Side-chain swaps in a minibinder against LptE

The target was the LPS-assembly lipoprotein LptE from Gammaproteobacteria.

Target sequence: MNKPFKLSAILLLLTLSACGWQLRGTGGAATIDRLHVKANDASSPFVRVLERYLRGSGIELVDSATDAEYSLNIVKEKSKRRTATVSASARISERLLEEQVEYFVTRSDGSMAIERSTASVERIYEYNEDNVLATEDEAQLLKREMYNDLARQISNRLRHLNKAAASKAPAQSTP

Starting binder sequence: HPYHYYYNYYMFRMYQRMRRFMRRLIYYIIRQLREALGDEFDDEIDDLEIFLYDMMERILERIFQQLQ

Backbone model:
């Protein structure tokens, strides 16, 4: 790799970090300090994206629910592909990819903070029968985008938890 | 209204084309950075990917909200 490209890439990363506070506005600032993420499939690509998204928003992910303000439970991930439209030649079609994640959120005392809910995203992509390998590569790229969108939806829902708690009474209760 | 149908269809197709273009651009950028920087910067590159997807959503919403 050429030195000018590597230097430029590092400079780009540094400038994005330096100006990132304005650009982070789309994801929003975290209102939760400590979160535990529990998933039936902890090694799933979605859970990895979700955890990184949550850490990037300022949340500390902890290994135990007892150390966390809330526990986010990822119950089920579901992926569907369907044909949406077909060209006159039937060689090119539009496919619908749908990703769904069922989750719920509990407080540290085990009570339900968010009842079982579903985050969902649908995207359309072009399927070309003449180049199936490139079409599958496109679908995999689309999945990464969709995982990010799902993570954003869940993160947004989590942000509302502490807004409600802050308007209630102080949560400083000791046994 | 015939103009409303054609306008919405055209905007939907343009939205999909722009989304596909930006997705491929993000992929290309991220791939080039991983090849250039090696594993040492994987965390920073992963964070950049998340940022780029969020920026893409913001740009698309502004463009197509403005056109509707």
């Amino acid at each position: 790799m050429n030195k000018p490209f590597k230097l430029s890439a590092i400079l780009l990363l540094l400038t994005l970090s330096a100006c990132g506070w304005q650009l982070r506005g789309t994801g929003g600032a975290a209102t939760i300090d400590r979160l535990h993420v529990k998933a039936n499939d902890a090694s799933s690509p979605f859970v990895r994206v979700l955890e990184r998204y949550l850490r990037g928003s300022g949340i500390e992910l902890v290994d135990s629910a007892t150390d966390a303000e809330y526990s986010l439970n990822i119950v089920k991930e579901k992926s569907k592909r369907r044909t949406a439209t077909v060209s006159a030649s039937a060689r090119i079609s539009e496919r619908l990819l749908e990703e769904q994640v069922e989750y719920f959120v509990t407080r540290s005392d085990g009570s339900m903070a968010i009842e079982r809910s579903t985050a969902s995203v649908e995207r359309i992509y072009e399927y070309n029968e003449d180049n199936v390998l490139a079409t599958e590569d496109e679908a995999q790229l689309l999945k990464r985008e969709m995982y990010n969108d799902l993570a954003r939806q869940i993160s947004n829902r989590l942000r509302h938890l502490n807004k409600a708690a802050a308007s209630k009474a102080p949560a400083q209760s000791t046994p | 209204h015939p103009y409303h149908y054609y306008y919405n269809y055209y905007m939907f197709r343009m939205y999909q084309r722009m989304r596909r273009f930006m997705r491929r651009l993000i992929y290309y950028i991220i791939r080039q950075l991983r090849e250039a920087l090696g594993d040492e910067f994987d965390d920073e590159i992963d964070d950049l990917e998340i940022f780029l997807y969020d920026m893409m959503e913001r740009i698309l919403e502004r463009i197509f909200q403005q056109l509707q």

All complexes described here were modelled, and all binding outcomes were predicted from those models rather than measured.

Mutant 1. E35F and D46N were made in the starting binder, which served as the parent sequence. Binder Glu35 had no stable target contact, while Asp46, in helix 3, lay against target Arg52 and formed a salt bridge with it. The predicted effect on binding was strongly negative. The mutant could not be placed reliably on the target. Neutralizing Asp46 may have cost an important charge pair, although the new phenylalanine could also have been responsible.

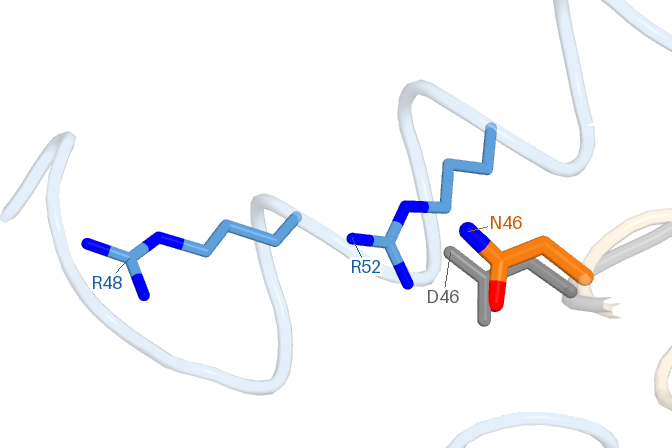
D46N near target Arg48 and Arg52, with the old side chain in gray, the new one in orange and target residues in blue. These views use one predicted model apiece and draw its polar contacts as dashes; a bond that most other predictions lack is treated as absent in the text.

Mutant 2. R19K and R23F altered binder helix 2. Both arginines formed salt bridges with target Glu145; Arg19 also touched target Arg123, and Arg23 reached target Glu138, Leu141 and Leu142. On a quick pass, the swaps seemed to hurt predicted binding severely. No dependable pose emerged. Altering both partners of Glu145 at once, with a rigid ring replacing one, may have been too disruptive.

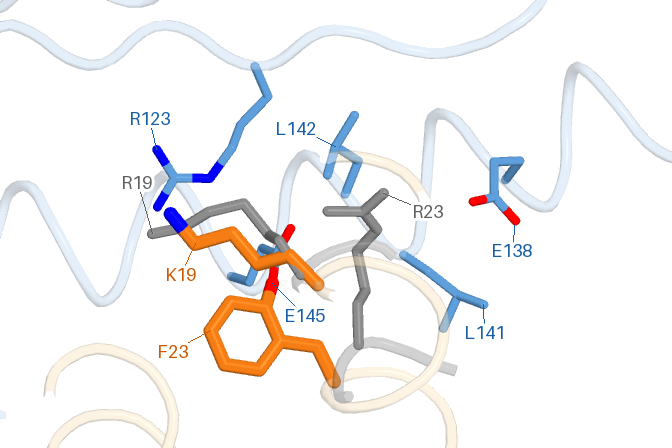
R23F and R19K with target Arg123, Glu138, Leu141, Leu142 and Glu145.

Mutant 3. L33I and L48A changed two leucines facing the target's hydrophobic N-terminal helix, where binder Leu33 touched Ala9 and binder Leu48 touched Leu13 and Leu16. The computed verdict was essentially unchanged binding, and the parent sequence was kept. Ile33 met target Leu12, and Ala48 retained only target Leu16. Binder Leu37 picked up target Ala9, suggesting that this greasy patch could repack around different side chains.

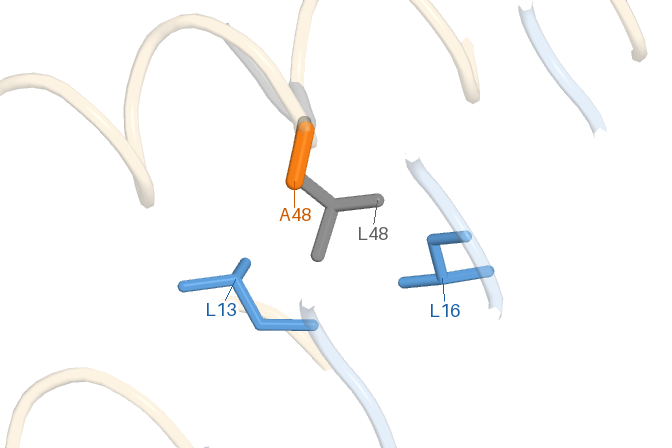
L48A beside target Leu13 and Leu16.

Mutant 4. F12L and D47I replaced binder Phe12, which rested on Ile124 in a target strand, and binder Asp47, another salt-bridge partner of target Arg52. The call for this pair was that predicted binding went down. Leu12 made no lasting contact, Ile47 only grazed target Gly56, and binder Asp43 and Ile50 also lost hold of Arg52. Either the smaller side chain at 12 or the missing charge at 47 could have accounted for the decline.

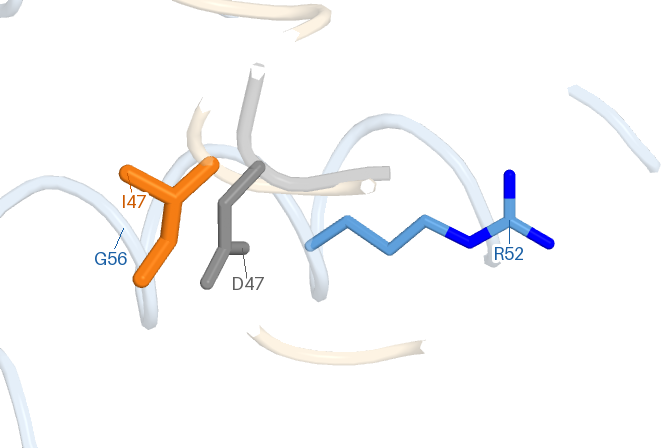
D47I with target Arg52 and Gly56.

Mutant 5. R20H and A36L affected binder Arg20, which lay against target Glu138, and binder Ala36, which touched target Met1 and Phe5. With these swapped in, the design ended up a weaker binder in the prediction. Its placement was uncertain, so contacts offered no explanation. Histidine is shorter than arginine and mostly neutral, and leucine needs more room than alanine; either may have mattered.

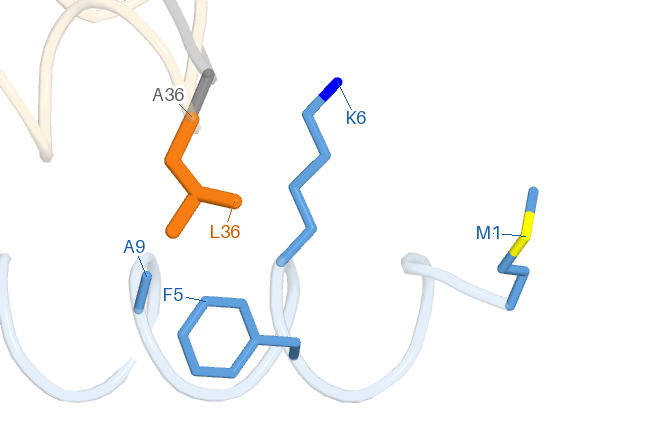
A36L with target Met1, Phe5, Lys6 and Ala9.

Mutant 6. Y27L and E57Q replaced binder Tyr27, which leaned on target Leu141, and binder Glu57, which paired with target Arg123 but sat near the like charges of target Glu145 and Asp149. The modelled effect on binding was negative. No trustworthy complex was obtained, and the cause remained unresolved.

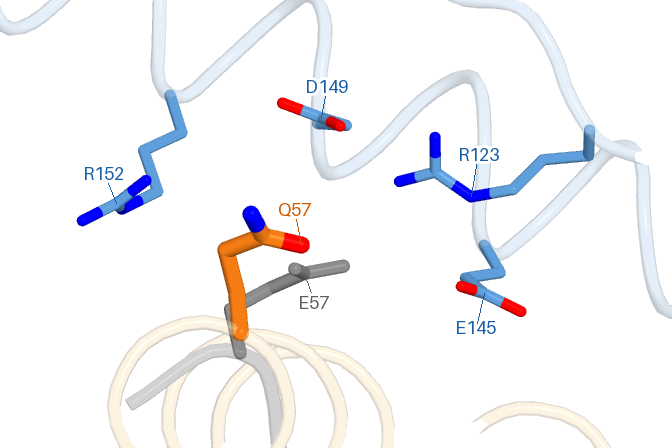
E57Q among target Arg123, Glu145, Asp149 and Arg152.

Mutant 7. L48F and E57S revisited binder Leu48, on target Leu13 and Leu16, and binder Glu57, with its mixed charged surroundings. At first pass, the pair seemed neutral for predicted binding, and it was not retained. Phe48 kept both leucine contacts, while Ser57 brushed target Arg152. Giving up the Arg123 salt bridge may have been offset by relief of repulsion from the nearby target acids.

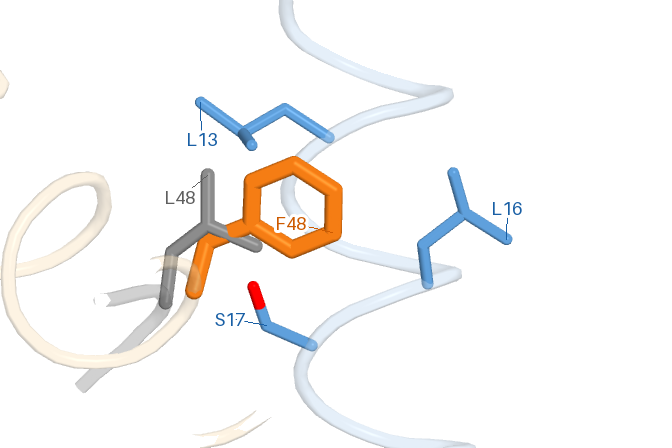
L48F with target Leu13, Leu16 and Ser17.

Mutant 8. F12W and R58D changed binder Phe12, on target Ile124, and binder Arg58, which hydrogen-bonded to target Thr26 and the backbone of target Leu23. The verdict was improved predicted binding, and this mutant became the parent sequence. Trp12 stayed on Ile124, while Asp58 formed a salt bridge with target Arg152. Binder Asp54 and Glu57 also engaged Arg152. The charge reversal probably helped draw helix 3 toward that arginine, though the larger ring at 12 may have contributed.

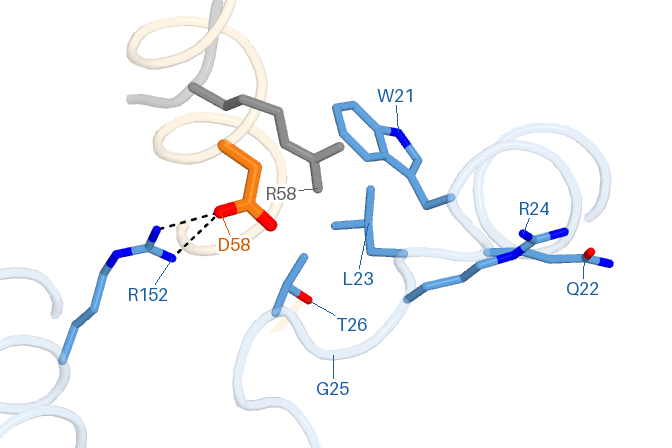
R58D with the target segment from Trp21 to Thr26 and target Arg152.

Mutant 9. I50K and D54M altered the middle of binder helix 3. Ile50 sat against target Arg52 and Tyr53, and Asp54 bonded to target Tyr53, Asn148 and Arg152. Here the call was that predicted binding fell sharply. The model gave no convincing pose. Lysine would bring a positive charge beside Arg52, and methionine could not reproduce the polar bonds of aspartate, so both swaps were plausible causes.

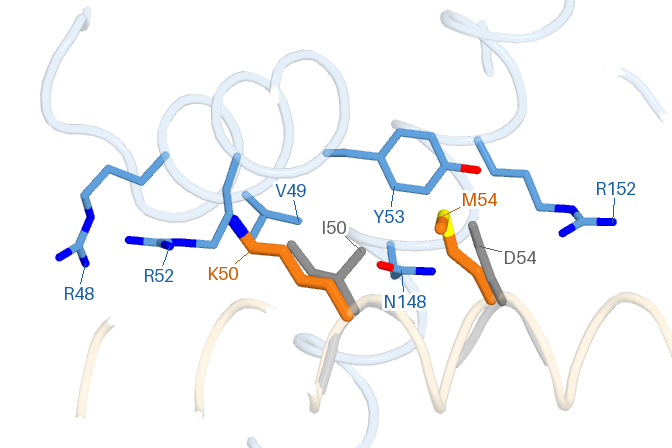
D54M and I50K laid onto the parent's pose, with target Arg48, Val49, Arg52, Tyr53, Asn148 and Arg152.

Mutant 10. Y53F and E57S trimmed binder Tyr53, which lay on target Glu145 and Asn148, and binder Glu57, which contacted target Arg123 and Arg152 close to target Glu145 and Asp149. Swapping these in gave a stronger predicted binder, and both were carried forward. Phe53 preserved the ring's contacts, and Ser57 rested on Arg152. Binder Gln16 gained a hydrogen bond to the backbone of target Ile124. Reduced repulsion at 57 may have helped, but E57S had brought no net gain in mutant 7, so any benefit seemed to depend on context.

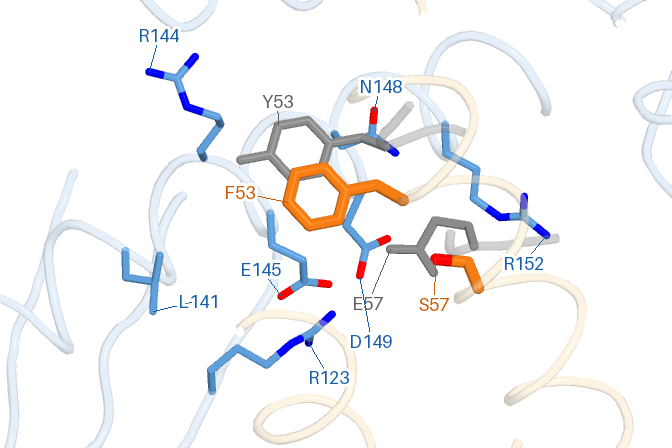
Y53F and E57S with target Arg123, Leu141, Arg144, Glu145, Asn148, Asp149 and Arg152.

Mutant 11. R23I and F53Y replaced binder Arg23, which bridged target Glu138 and Glu145 and lay along target Leu141 and Leu142, and restored the hydroxyl to binder Phe53, on target Glu145 and Asn148. The expected effect on binding was neutral, so the parent sequence stood. Ile23 still touched Leu141 and Glu145, and Tyr53 matched the contacts of phenylalanine. The charge at 23 thus appeared dispensable here, perhaps because its loss also removed repulsion from target Arg123.

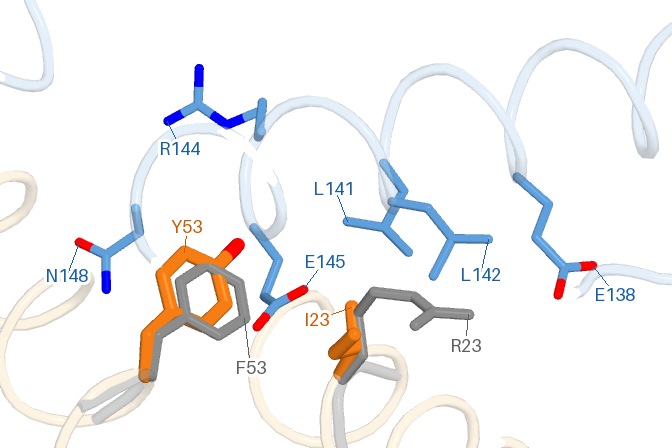
R23I and F53Y with target Glu138, Leu141, Leu142, Arg144, Glu145 and Asn148.

Mutant 12. D46E and M56Q lengthened binder Asp46, paired with target Arg52, and made binder Met56, which touched target Glu145, more polar. A quick pass suggested that the swaps helped predicted binding, and the mutant became the parent sequence. Glu46 formed salt bridges with both Arg48 and Arg52 of the target, and Gln56 hydrogen-bonded to Glu145. The acid's extra reach and the amide's donor group each looked useful, although their contributions were not separated.

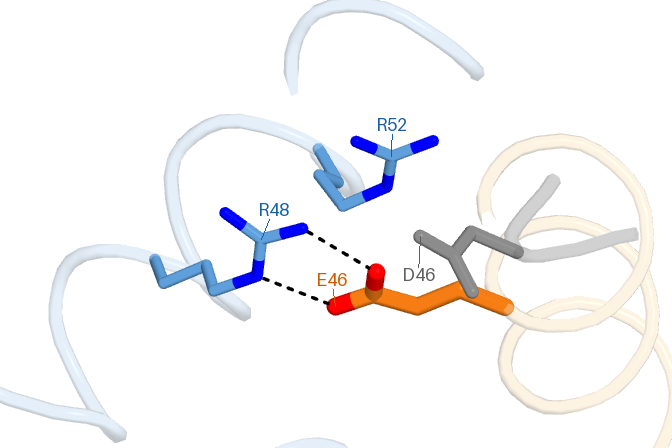
D46E with target Arg48 and Arg52.

Mutant 13. R20Y and Q56K replaced binder Arg20, by now bridging target Glu126 and Glu138, and binder Gln56, hydrogen-bonded to target Glu145. The modelled verdict was greatly reduced binding. Tyr20 merely lay against Glu138, although Lys56 gained a salt bridge with Glu145. Binder Gln16 lost its hydrogen bonds to the backbone of target Glu122 and Ile124. The ring may have displaced helix 2 from that strand, or lysine may have crowded an already positive neighborhood.

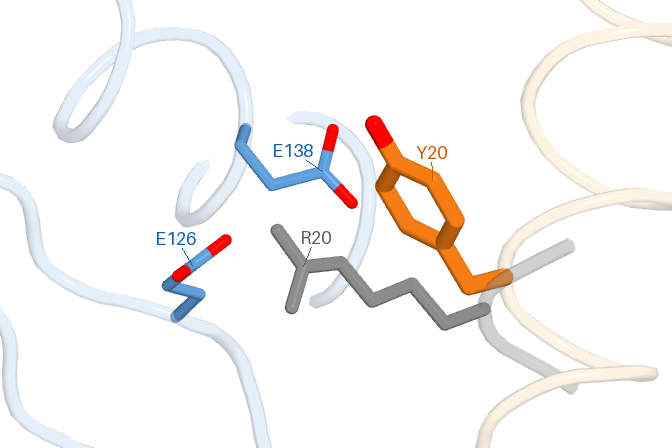
R20Y with target Glu126 and Glu138.

Mutant 14. R20K and E49V changed binder Arg20, paired with target Glu126 and Glu138, and binder Glu49, paired with target Arg144. The call was that predicted binding stayed about flat, and neither swap was kept. Lys20 had no persistent contact, and Val49 scarcely reached Arg144. These salt bridges therefore seemed expendable, and their loss at position 20 was unlikely to explain mutant 13 by itself.

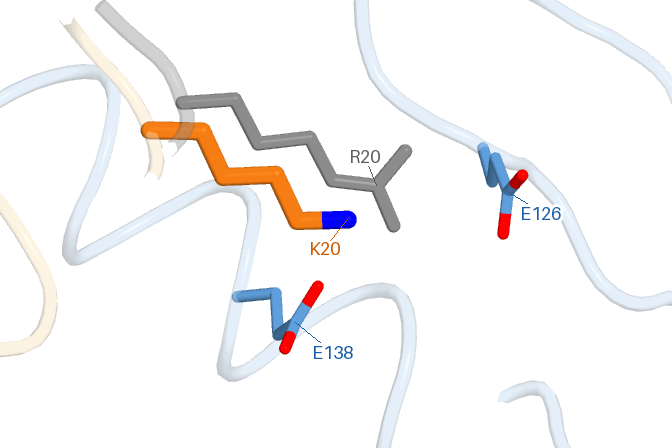
R20K with target Glu126 and Glu138.

Mutant 15. Y27R and F41Y replaced binder Tyr27, on target Leu141, and binder loop residue Phe41, on target Ile10. With these swapped in, the design was predicted to bind much like the parent sequence, which was retained. Arg27 kept the Leu141 contact and added a salt bridge with target Asp137, whereas Tyr41 lost steady contact. A small gain and a small loss may have cancelled.

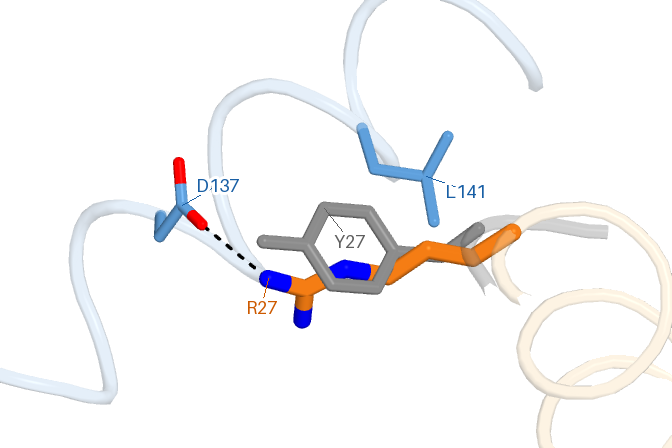
Y27R with target Asp137 and Leu141.

The best design overall was mutant 12, carrying F12W, D46E, Y53F, M56Q, E57S and R58D. It was predicted to bind far better than the starting binder, with a confidently modelled interface.

Final binder sequence: HPYHYYYNYYMWRMYQRMRRFMRRLIYYIIRQLREALGDEFDDEIEDLEIFLFDMQSDILERIFQQLQ

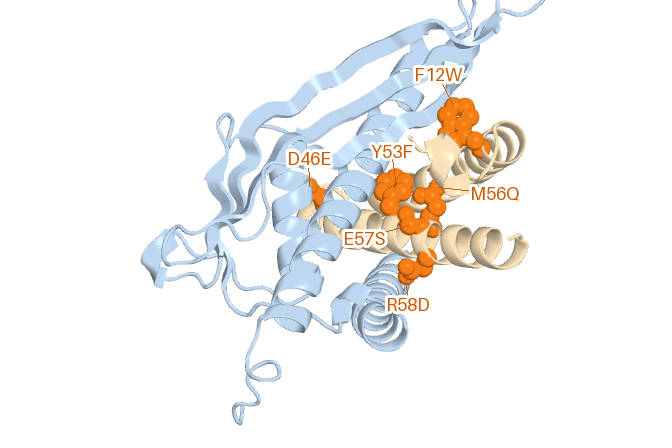
The whole final complex, with the target in pale blue, the binder in pale orange and side chains that differ from the start as orange spheres.

The predictions favored an acidic face on binder helix 3, with positions 43, 46 and 47 around target Arg52, glutamate at 46 also reaching target Arg48, and positions 54, 58 and 61 around target Arg152. Between these clusters they favored hydrophobic Ile50 on target Tyr53, an aromatic ring at 53, glutamine at 56 facing target Glu145 and a small neutral residue at 57. On helix 2, the preferred arrangement had a large aromatic at 12 over target Leu96 and Ile124, Gln16 bonding to the target strand's backbone, and arginines facing the target's glutamates. Binder positions 23 and 27 needed, it appeared, to cover target Leu141, although phenylalanine at 23 and leucine at 27 occurred in poorer mutants. Positions 33, 48 and 49 looked tolerant.

Because all swaps were paired, the cautions are inferences. The predictions argued against removing the acids at binder positions 46, 47 or 54, placing lysine at 50 or 56, shrinking the ring at 12, or introducing a ring at 20.